The target is the universal stress protein UspA-like protein from Natronococcus.

Target sequence: MNERLLVPINDSDPARAALEDATELFDPGEIVLLHVLEMDELTHGAAGAAAGSLRDEREEEAEELFEDARQRIGDEVSVETILKTGQPSTVIVEAADSGDIDHIVMGSHGRSGISGLLVGSVAKNVIESSPVSVTISRP

Starting binder sequence: MEIFELNAKNRDVLMEVRYPGRSIVAFLNKKEAKKFIKNLIKKKKEDPSGYSVYMVYKGKGGKDLSADDVKELEELLKILE

Predicted complex (target, then binder):
């Protein structure tokens, strides 16, 4: 059975935990790694060559994230990578809706430290809007 | 806001799996819930320790249950059949 999981990634502990759970708990046939570049980080008032240089750096960082993730996943699972620009929860839900995705596996929050919260706003919006099953990793 | 109160369209199974020091929470349709439980059973047979499960089924009749061993996990599967 080739289950196809969407795993949003970034450089955070919850995202790393989600990737680990995706590989260890689901026995997937394919993992689609998604990284979202937020629009305001790309266009922060910069123009011309400065804007191009910032985008190049963000794309290089994304490639490092994808490479690190591929190493953690190993060779037995087919891996696809997607880099998108936009609002994280919107991009995640759209990717799940359009990509023949069976299940989203993602981290519990984008920011830690808020007492009493079970999930962050991105995860909450994904849970409420997703067309498919969603698993939240809470390290 | 409590995670059990979230409106998760077309997913009538909520499962919490608790490990020492961490947890996962899954919002599942019935098909994926069966697959998920079967994988948990496999892991439990390989290593009997390590986690507990709480399931809430919001489908016909509504029901919630806890499961700590293979027999109890198999009872969760029966509820979804």
């Amino acid at each position: 059975m080739n289950e196809r999981l969407l795993v949003p990634i970034n450089d955070s502990d919850p995202a790393r935990a989600a990737l680990e759970d995706a590989t260890e708990l689901f026995d997937p046939g394919e993992i689609v790694l998604l990284h979202v570049l937020e629009m305001d980080e790309l266009t922060h008032g910069a123009a011309g060559a400065a804007a191009g240089s910032l985008r190049d750096e963000r794309e290089e960082e994304a490639e490092e994230l994808f490479e690190d993730a591929r190493q953690r996943i190993g060779d037995e699972v087919s891996v696809e990578t997607i880099l998108k620009t936009g609002q994280p929860s919107t991009v995640i839900v759209e990717a799940a809706d359009s990509g023949d995705i069976d299940h989203i596996v993602m981290g519990s929050h984008g920011r830690s430290g808020i007492s009493g919260l079970l999930v962050g706003s991105v995860a909450k919006n994904v849970i409420e809007s997703s067309p498919v099953s969603v698993t939240i990793s809470r390290p | 806001m409590e995670i059990f109160e979230l409106n998760a369209k077309n997913r009538d199974v909520l499962m919490e799996v608790r490990y020492p020091g961490r947890s996962i929470v899954a919002f599942l349709n019935k098909k994926e819930a069966k697959k998920f439980i079967k994988n948990l059973i496999k892991k439990k047979k390989e290593d009997p320790s390590g986690y507990s499960v709480y399931m809430v089924y919001k489908g016909k009749g509504g029901k919630d249950l806890s499961a700590d061993d293979v027999k109890e996990l198999e009872e969760l599967l029966k509820i979804l059949e």

All structures and outcomes here are a model's predictions, plausible but untested by experiment.

Problem: How does changing the binder's E to M at position 32 affect the predicted favourability of binding?

Solution: It goes up. In the binder's first helix, E32 sits near the like-charged target E3. M32 instead packs against target E3, D102, H103 and S133, probably trading repulsion for useful contact. This design becomes the running best.

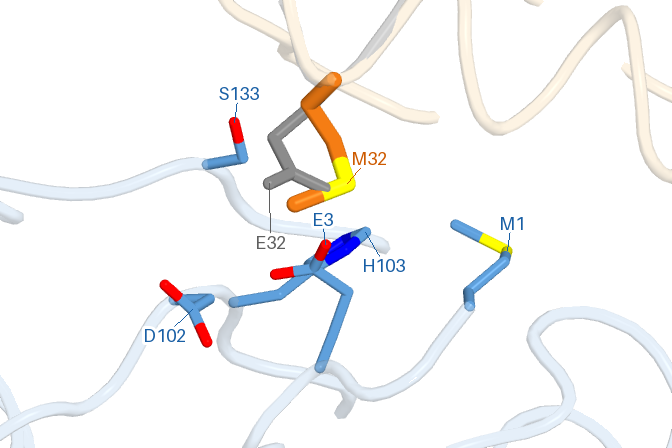
E to M at position 32, with the old side chain gray, the new one orange and target residues, including E3, D102 and H103, blue. Throughout, dashed lines are the polar contacts of just the one model drawn; the text follows the consensus of the predictions, so the two can differ.

Problem: A to I at position 8, E to A at 16 and N to M at 39: good idea or bad idea?

Solution: Bad idea; predicted binding drops. Binder I8 gains packing on target I127, but A16 forfeits a salt bridge to target R138. In the helix, M39 loses packing on target M1 and a hydrogen bond to the L25 backbone. These losses may outweigh the gain, and the running best stands.

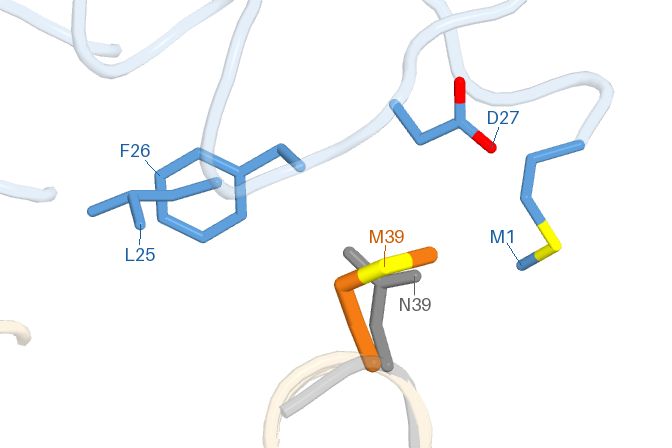
N to M at position 39, near target M1, L25 and D27.

Problem: With R to L at position 11 and L to S at 28, predicted binding matches the running best. True or false?

Solution: False; the variant is predicted to bind worse and is dropped. The binder's loop residue R11 hydrogen-bonds to the backbone of target I127, S130 and V132, whereas L11 only grazes that patch. Binder S28 gains a hydrogen bond to target S133, but neighbouring N29 loses its backbone bond there.

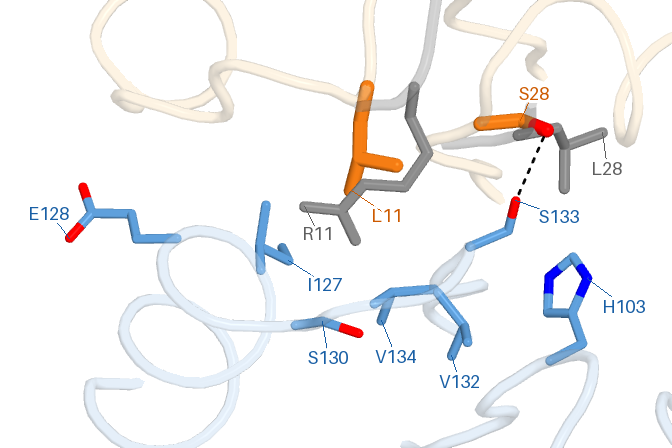
R to L at position 11 and L to S at 28, near target I127, S130 and S133.

Problem: What do I to L at positions 3 and 24, plus A to G at 26, do to predicted binding?

Solution: It is essentially unaffected, so the running best stays. Binder L3 still rests on target V119. On the binder's fourth strand, which pairs with a target strand, L24 keeps contact with target D21 and T135 but leaves L25, while G26 loses most of its packing on T135. These small losses seem tolerable.

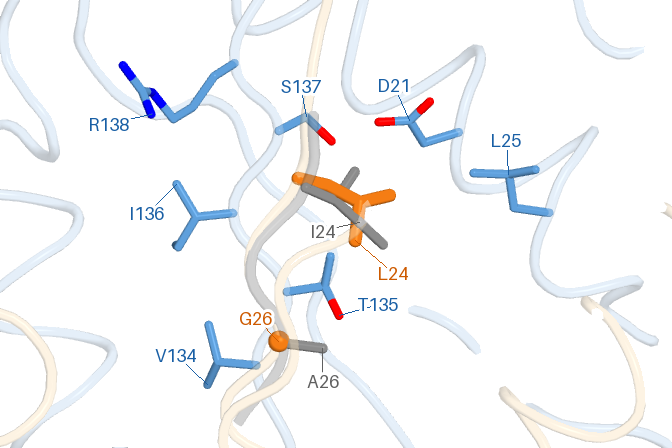
I to L at position 24 and A to G at 26, near target D21, L25 and T135.

Problem: Is M to R at position 32 a good idea or a bad one?

Solution: A bad one; predicted affinity falls, and M32 stays. Binder R32 forms salt bridges with target E3 and D102, but no longer packs on E3 or H103. Since methionine outperforms both glutamate and arginine, this site seems to favour neutral packing, perhaps because partly burying a charge costs more than the bridges repay.

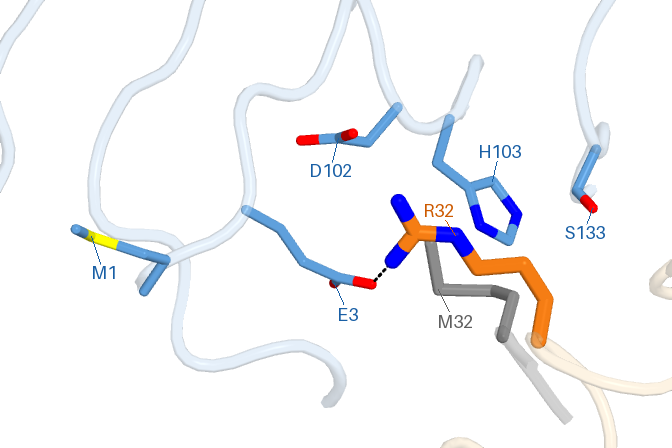
M to R at position 32, near target E3, D102 and H103.

Problem: The variant with E to I at position 16 and the running best are predicted to bind about equally. True or false?

Solution: True, and E16 is kept. On the binder's third strand, I16 gives up the salt bridge to target R138 and only brushes L117. That bridge apparently contributes little, which makes it a weak suspect for the earlier decline involving A16.

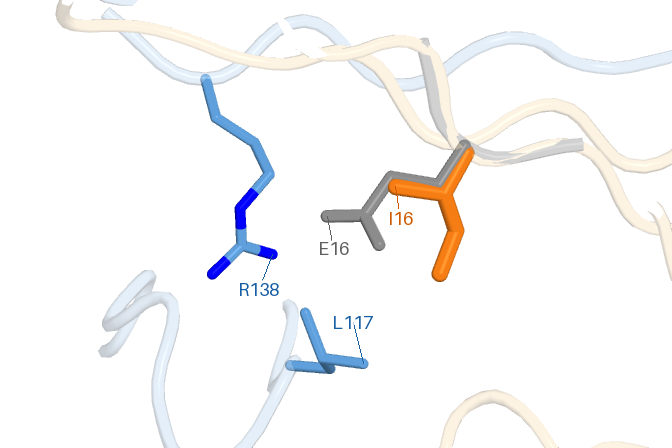
E to I at position 16, near target L117 and R138.

Problem: How does the predicted favourability of binding respond to E to G at position 5 and I to V at 24?

Solution: It goes up, and both substitutions join the running best. Binder V24 keeps isoleucine's contacts with target D21, L25 and T135. Loop residue G5 lightly touches target K124 and E128, where E5 had no lasting contact, and binder N7 gains a backbone hydrogen bond to E128. Glycine's flexibility may let this stretch settle closer, though neither substitution is tested alone.

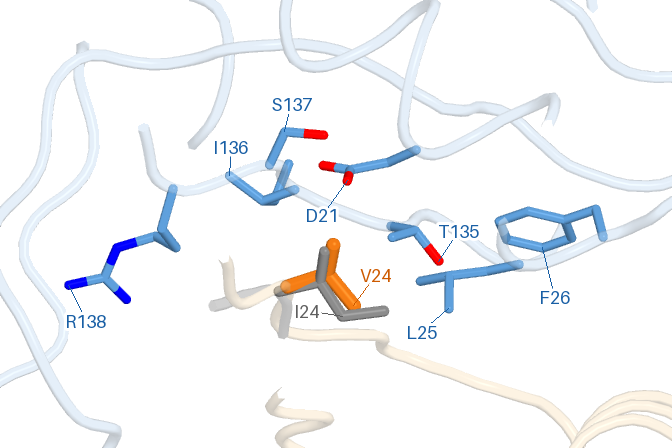
I to V at position 24, near target D21, L25 and T135.

Problem: F to Y at position 27 with K to E at 43: good idea or bad idea?

Solution: Bad idea; modelled binding weakens, so neither is kept. Binder Y27 retains its backbone pairing with target V134 and packing on I127, but loses L117. In the helix, K43 hydrogen-bonds to the backbone of target E24, packs on L25 and forms a salt bridge with D27. E43 loses this hold, plausibly because an acid suits that acidic patch poorly.

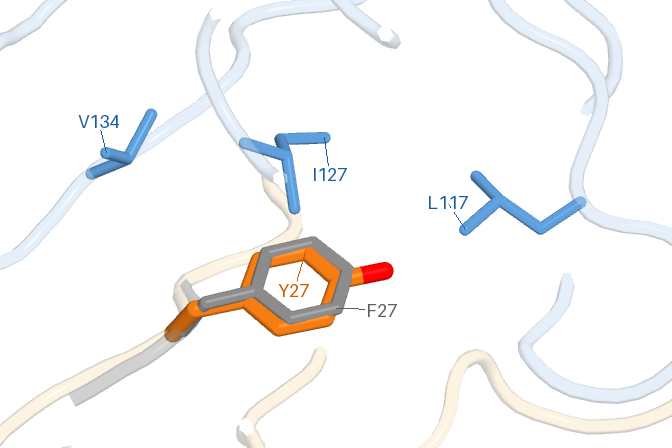
F to Y at position 27, near target L117, I127 and V134.

Problem: With R to M at position 22 and N to D at 29, predicted binding stays about the same. True or false?

Solution: False; the variant is predicted to bind far worse and is discarded. On the fourth strand, binder R22 forms salt bridges with target E20 and D21, which neutral M22 cannot replace. Binder D29 keeps the backbone bond to target S133, while N7 loses its bond to E128. The missing salt bridges are the likeliest cause, although the added acid may contribute.

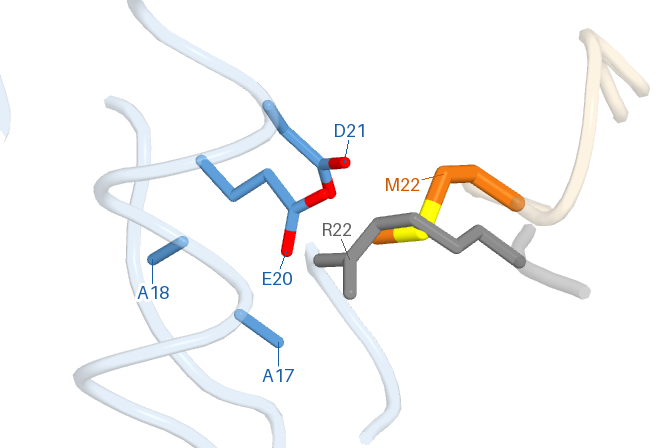
R to M at position 22, near target A17, E20 and D21.

Problem: How is predicted binding affected by A to L at position 26?

Solution: It hardly moves, and A26 remains. Binder L26 keeps the packing on target T135 and also reaches target F26. There appears to be room for a larger side chain, but little reward for it.

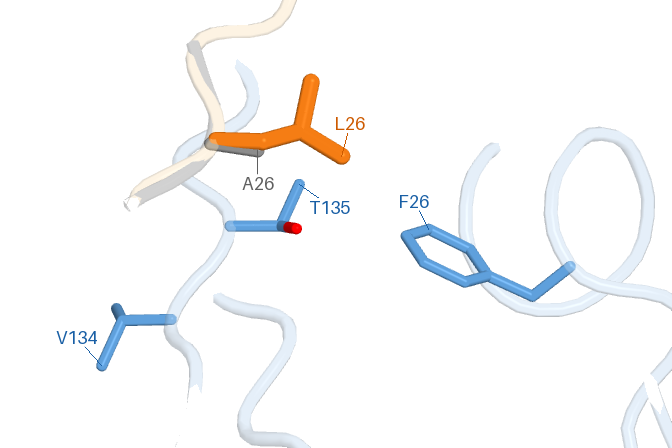
A to L at position 26, near target F26 and T135.

Problem: Are R to F at position 11, P to K at 20 and N to T at 29 a good idea or a bad one?

Solution: A good one; predicted affinity rises, and all are carried forward. Binder F11 exchanges arginine's hydrogen bonds for packing on target V132, S133 and V134, perhaps covering a surface that the smaller leucine only grazed. Meanwhile binder N10 bonds to the backbone of target S130. Loop residue K20 adds a salt bridge to target E24, where proline had no lasting contact, and binder Y19 comes to rest on target D21. Binder T29 preserves the backbone bond to target S133. The credit cannot be divided among these substitutions.

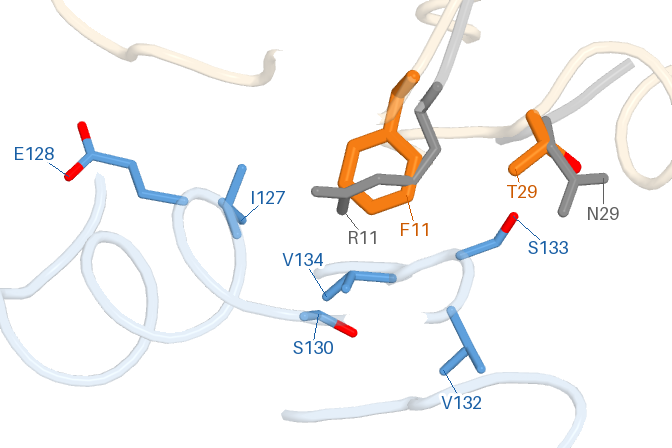
R to F at position 11 and N to T at 29, near target V132, S133 and V134.

Problem: With N to D at position 10, A to M at 26 and L to Y at 40, predicted binding equals the running best. True or false?

Solution: False; the variant is predicted to bind worse and is set aside. Binder D10 loses the hydrogen bond to the backbone of target S130, possibly because aspartate lacks asparagine's donor group. Binder M26 touches target F26 and T135, as the harmless leucine did. Binder Y40, like L40, only skims target L25, and N39 loses its bond to that residue's backbone.

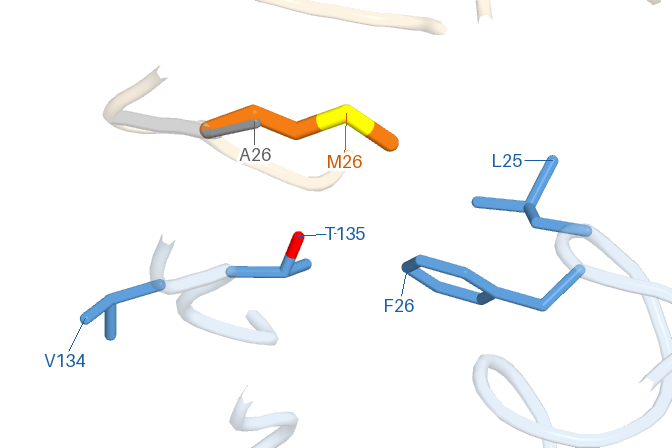
A to M at position 26, near target F26 and T135.

Problem: What happens to the predicted favourability of binding with E to L at position 16 and F to L at 27?

Solution: It goes down, leaving the running best unchanged. Binder E16 now lies against target G113 and I114 and hydrogen-bonds to the I114 backbone, contacts that L16 loses. Binder L27 keeps target I127, but it loses L117, as do binder F4 and V25. Either substitution could be responsible.

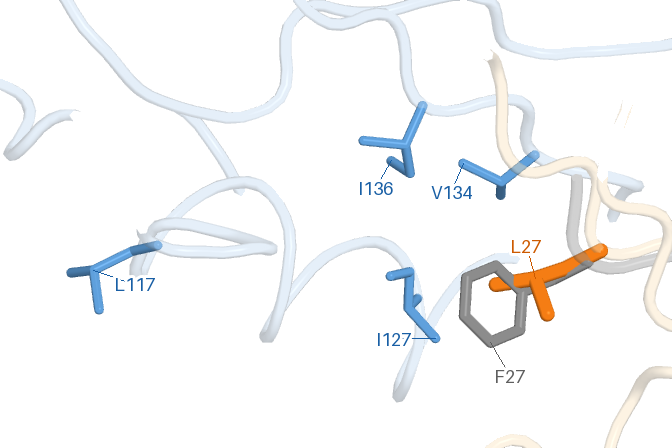
F to L at position 27, near target L117 and I127.

Problem: K to P at position 20, V to I at 24 and M to E at 32: good idea or bad idea?

Solution: Bad idea; predicted binding drops, and these returns to the starting residues are rejected. Binder P20 loses the salt bridge to target E24, and I24 shifts from target D21 toward L25 and S137. Binder E32 again faces the like-charged target E3, consistent with the first design. Regained bonds to target R138 evidently do not compensate.

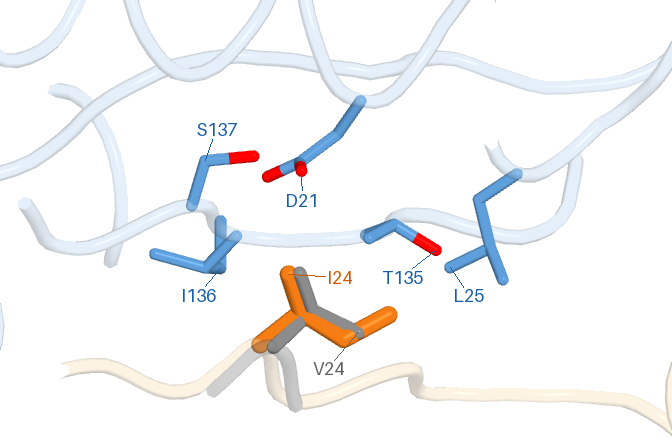
V to I at position 24, near target D21, L25 and S137.

Problem: With N to E at position 7, F to Y at 27 and F to A at 36, predicted binding holds level. True or false?

Solution: False; the variant is predicted to bind worse and is not kept. Binder E7 loses the backbone bond and packing with target E128, perhaps through repulsion. Binder Y27 gains target I136 but again loses L117. In the helix, A36 is too short to replace the F36 ring against target M1, L25 and F26. Any of these could matter.

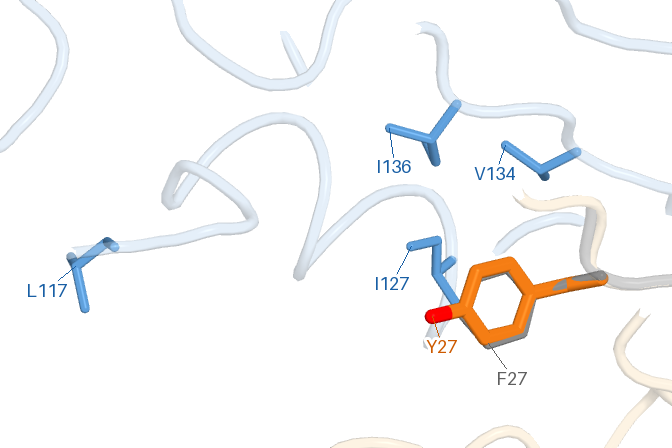
F to Y at position 27, near target L117, I127 and I136.

Problem: How do R to H at position 18, V to T at 25 and L to I at 28 affect predicted binding?

Solution: It holds about steady, so none is adopted. Binder H18 loses only a glancing contact with target G113. Binder T25 keeps its packing on target L117 and backbone pairing with I136, adding a hydrogen bond to R138. Binder I28 packs on target H103 and S133, while M32 loses S133. The contacts do not make clear why the additions bring no gain.

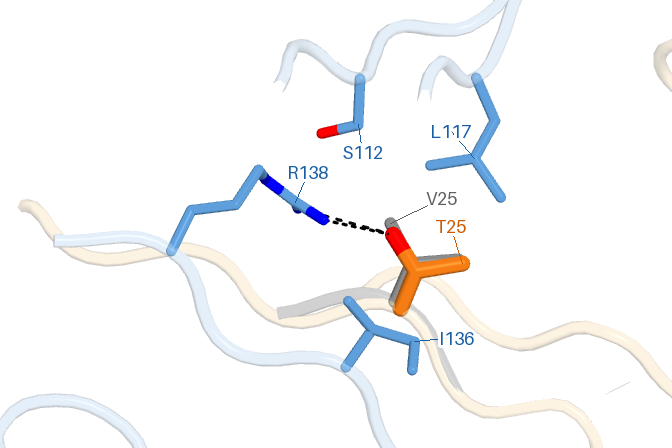
V to T at position 25, near target L117, I136 and R138.

The best design overall carries G5, F11, K20, V24, T29 and M32, and is predicted to bind far better than the start, with a confidently modelled interface.

Final binder sequence: MEIFGLNAKNFDVLMEVRYKGRSVVAFLTKKMAKKFIKNLIKKKKEDPSGYSVYMVYKGKGGKDLSADDVKELEELLKILE

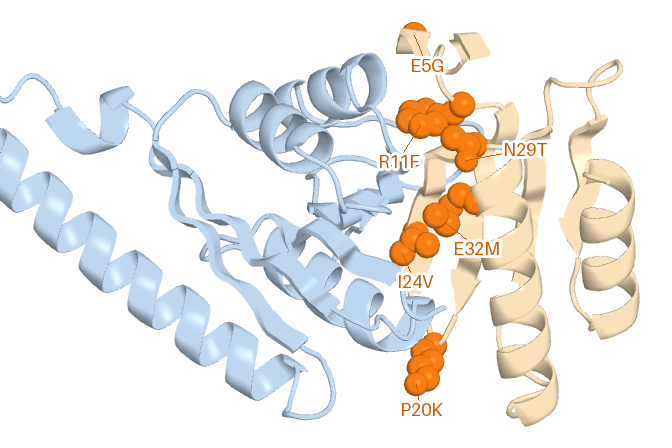
The final complex, with the target pale blue, the binder pale orange and side chains that differ from the start as orange spheres.

The predictions favour a binder strand whose positions 25 and 27 pair through the backbone with target I136 and V134. Around it, they favour phenylalanine at binder position 27 against target L117 and I127, at 36 against M1, L25 and F26, and at 11 against V132 to V134. Positive side chains at binder positions 20, 22 and 43 suit the target's acidic E20, D21, E24 and D27, with R22 apparently especially important. Binder G5, N7 and N10 supply hydrogen bonds to target K124, E128 and S130. Most of these preferences are inferred from grouped substitutions.

The clearest single preference is for neutral methionine at binder position 32, where either charge fares worse. The predictions also discourage acids at binder positions 7, 10 and 43, and replacing F27 or shrinking F36. Extra bulk at position 26 and bonds to target R138 appear to offer little.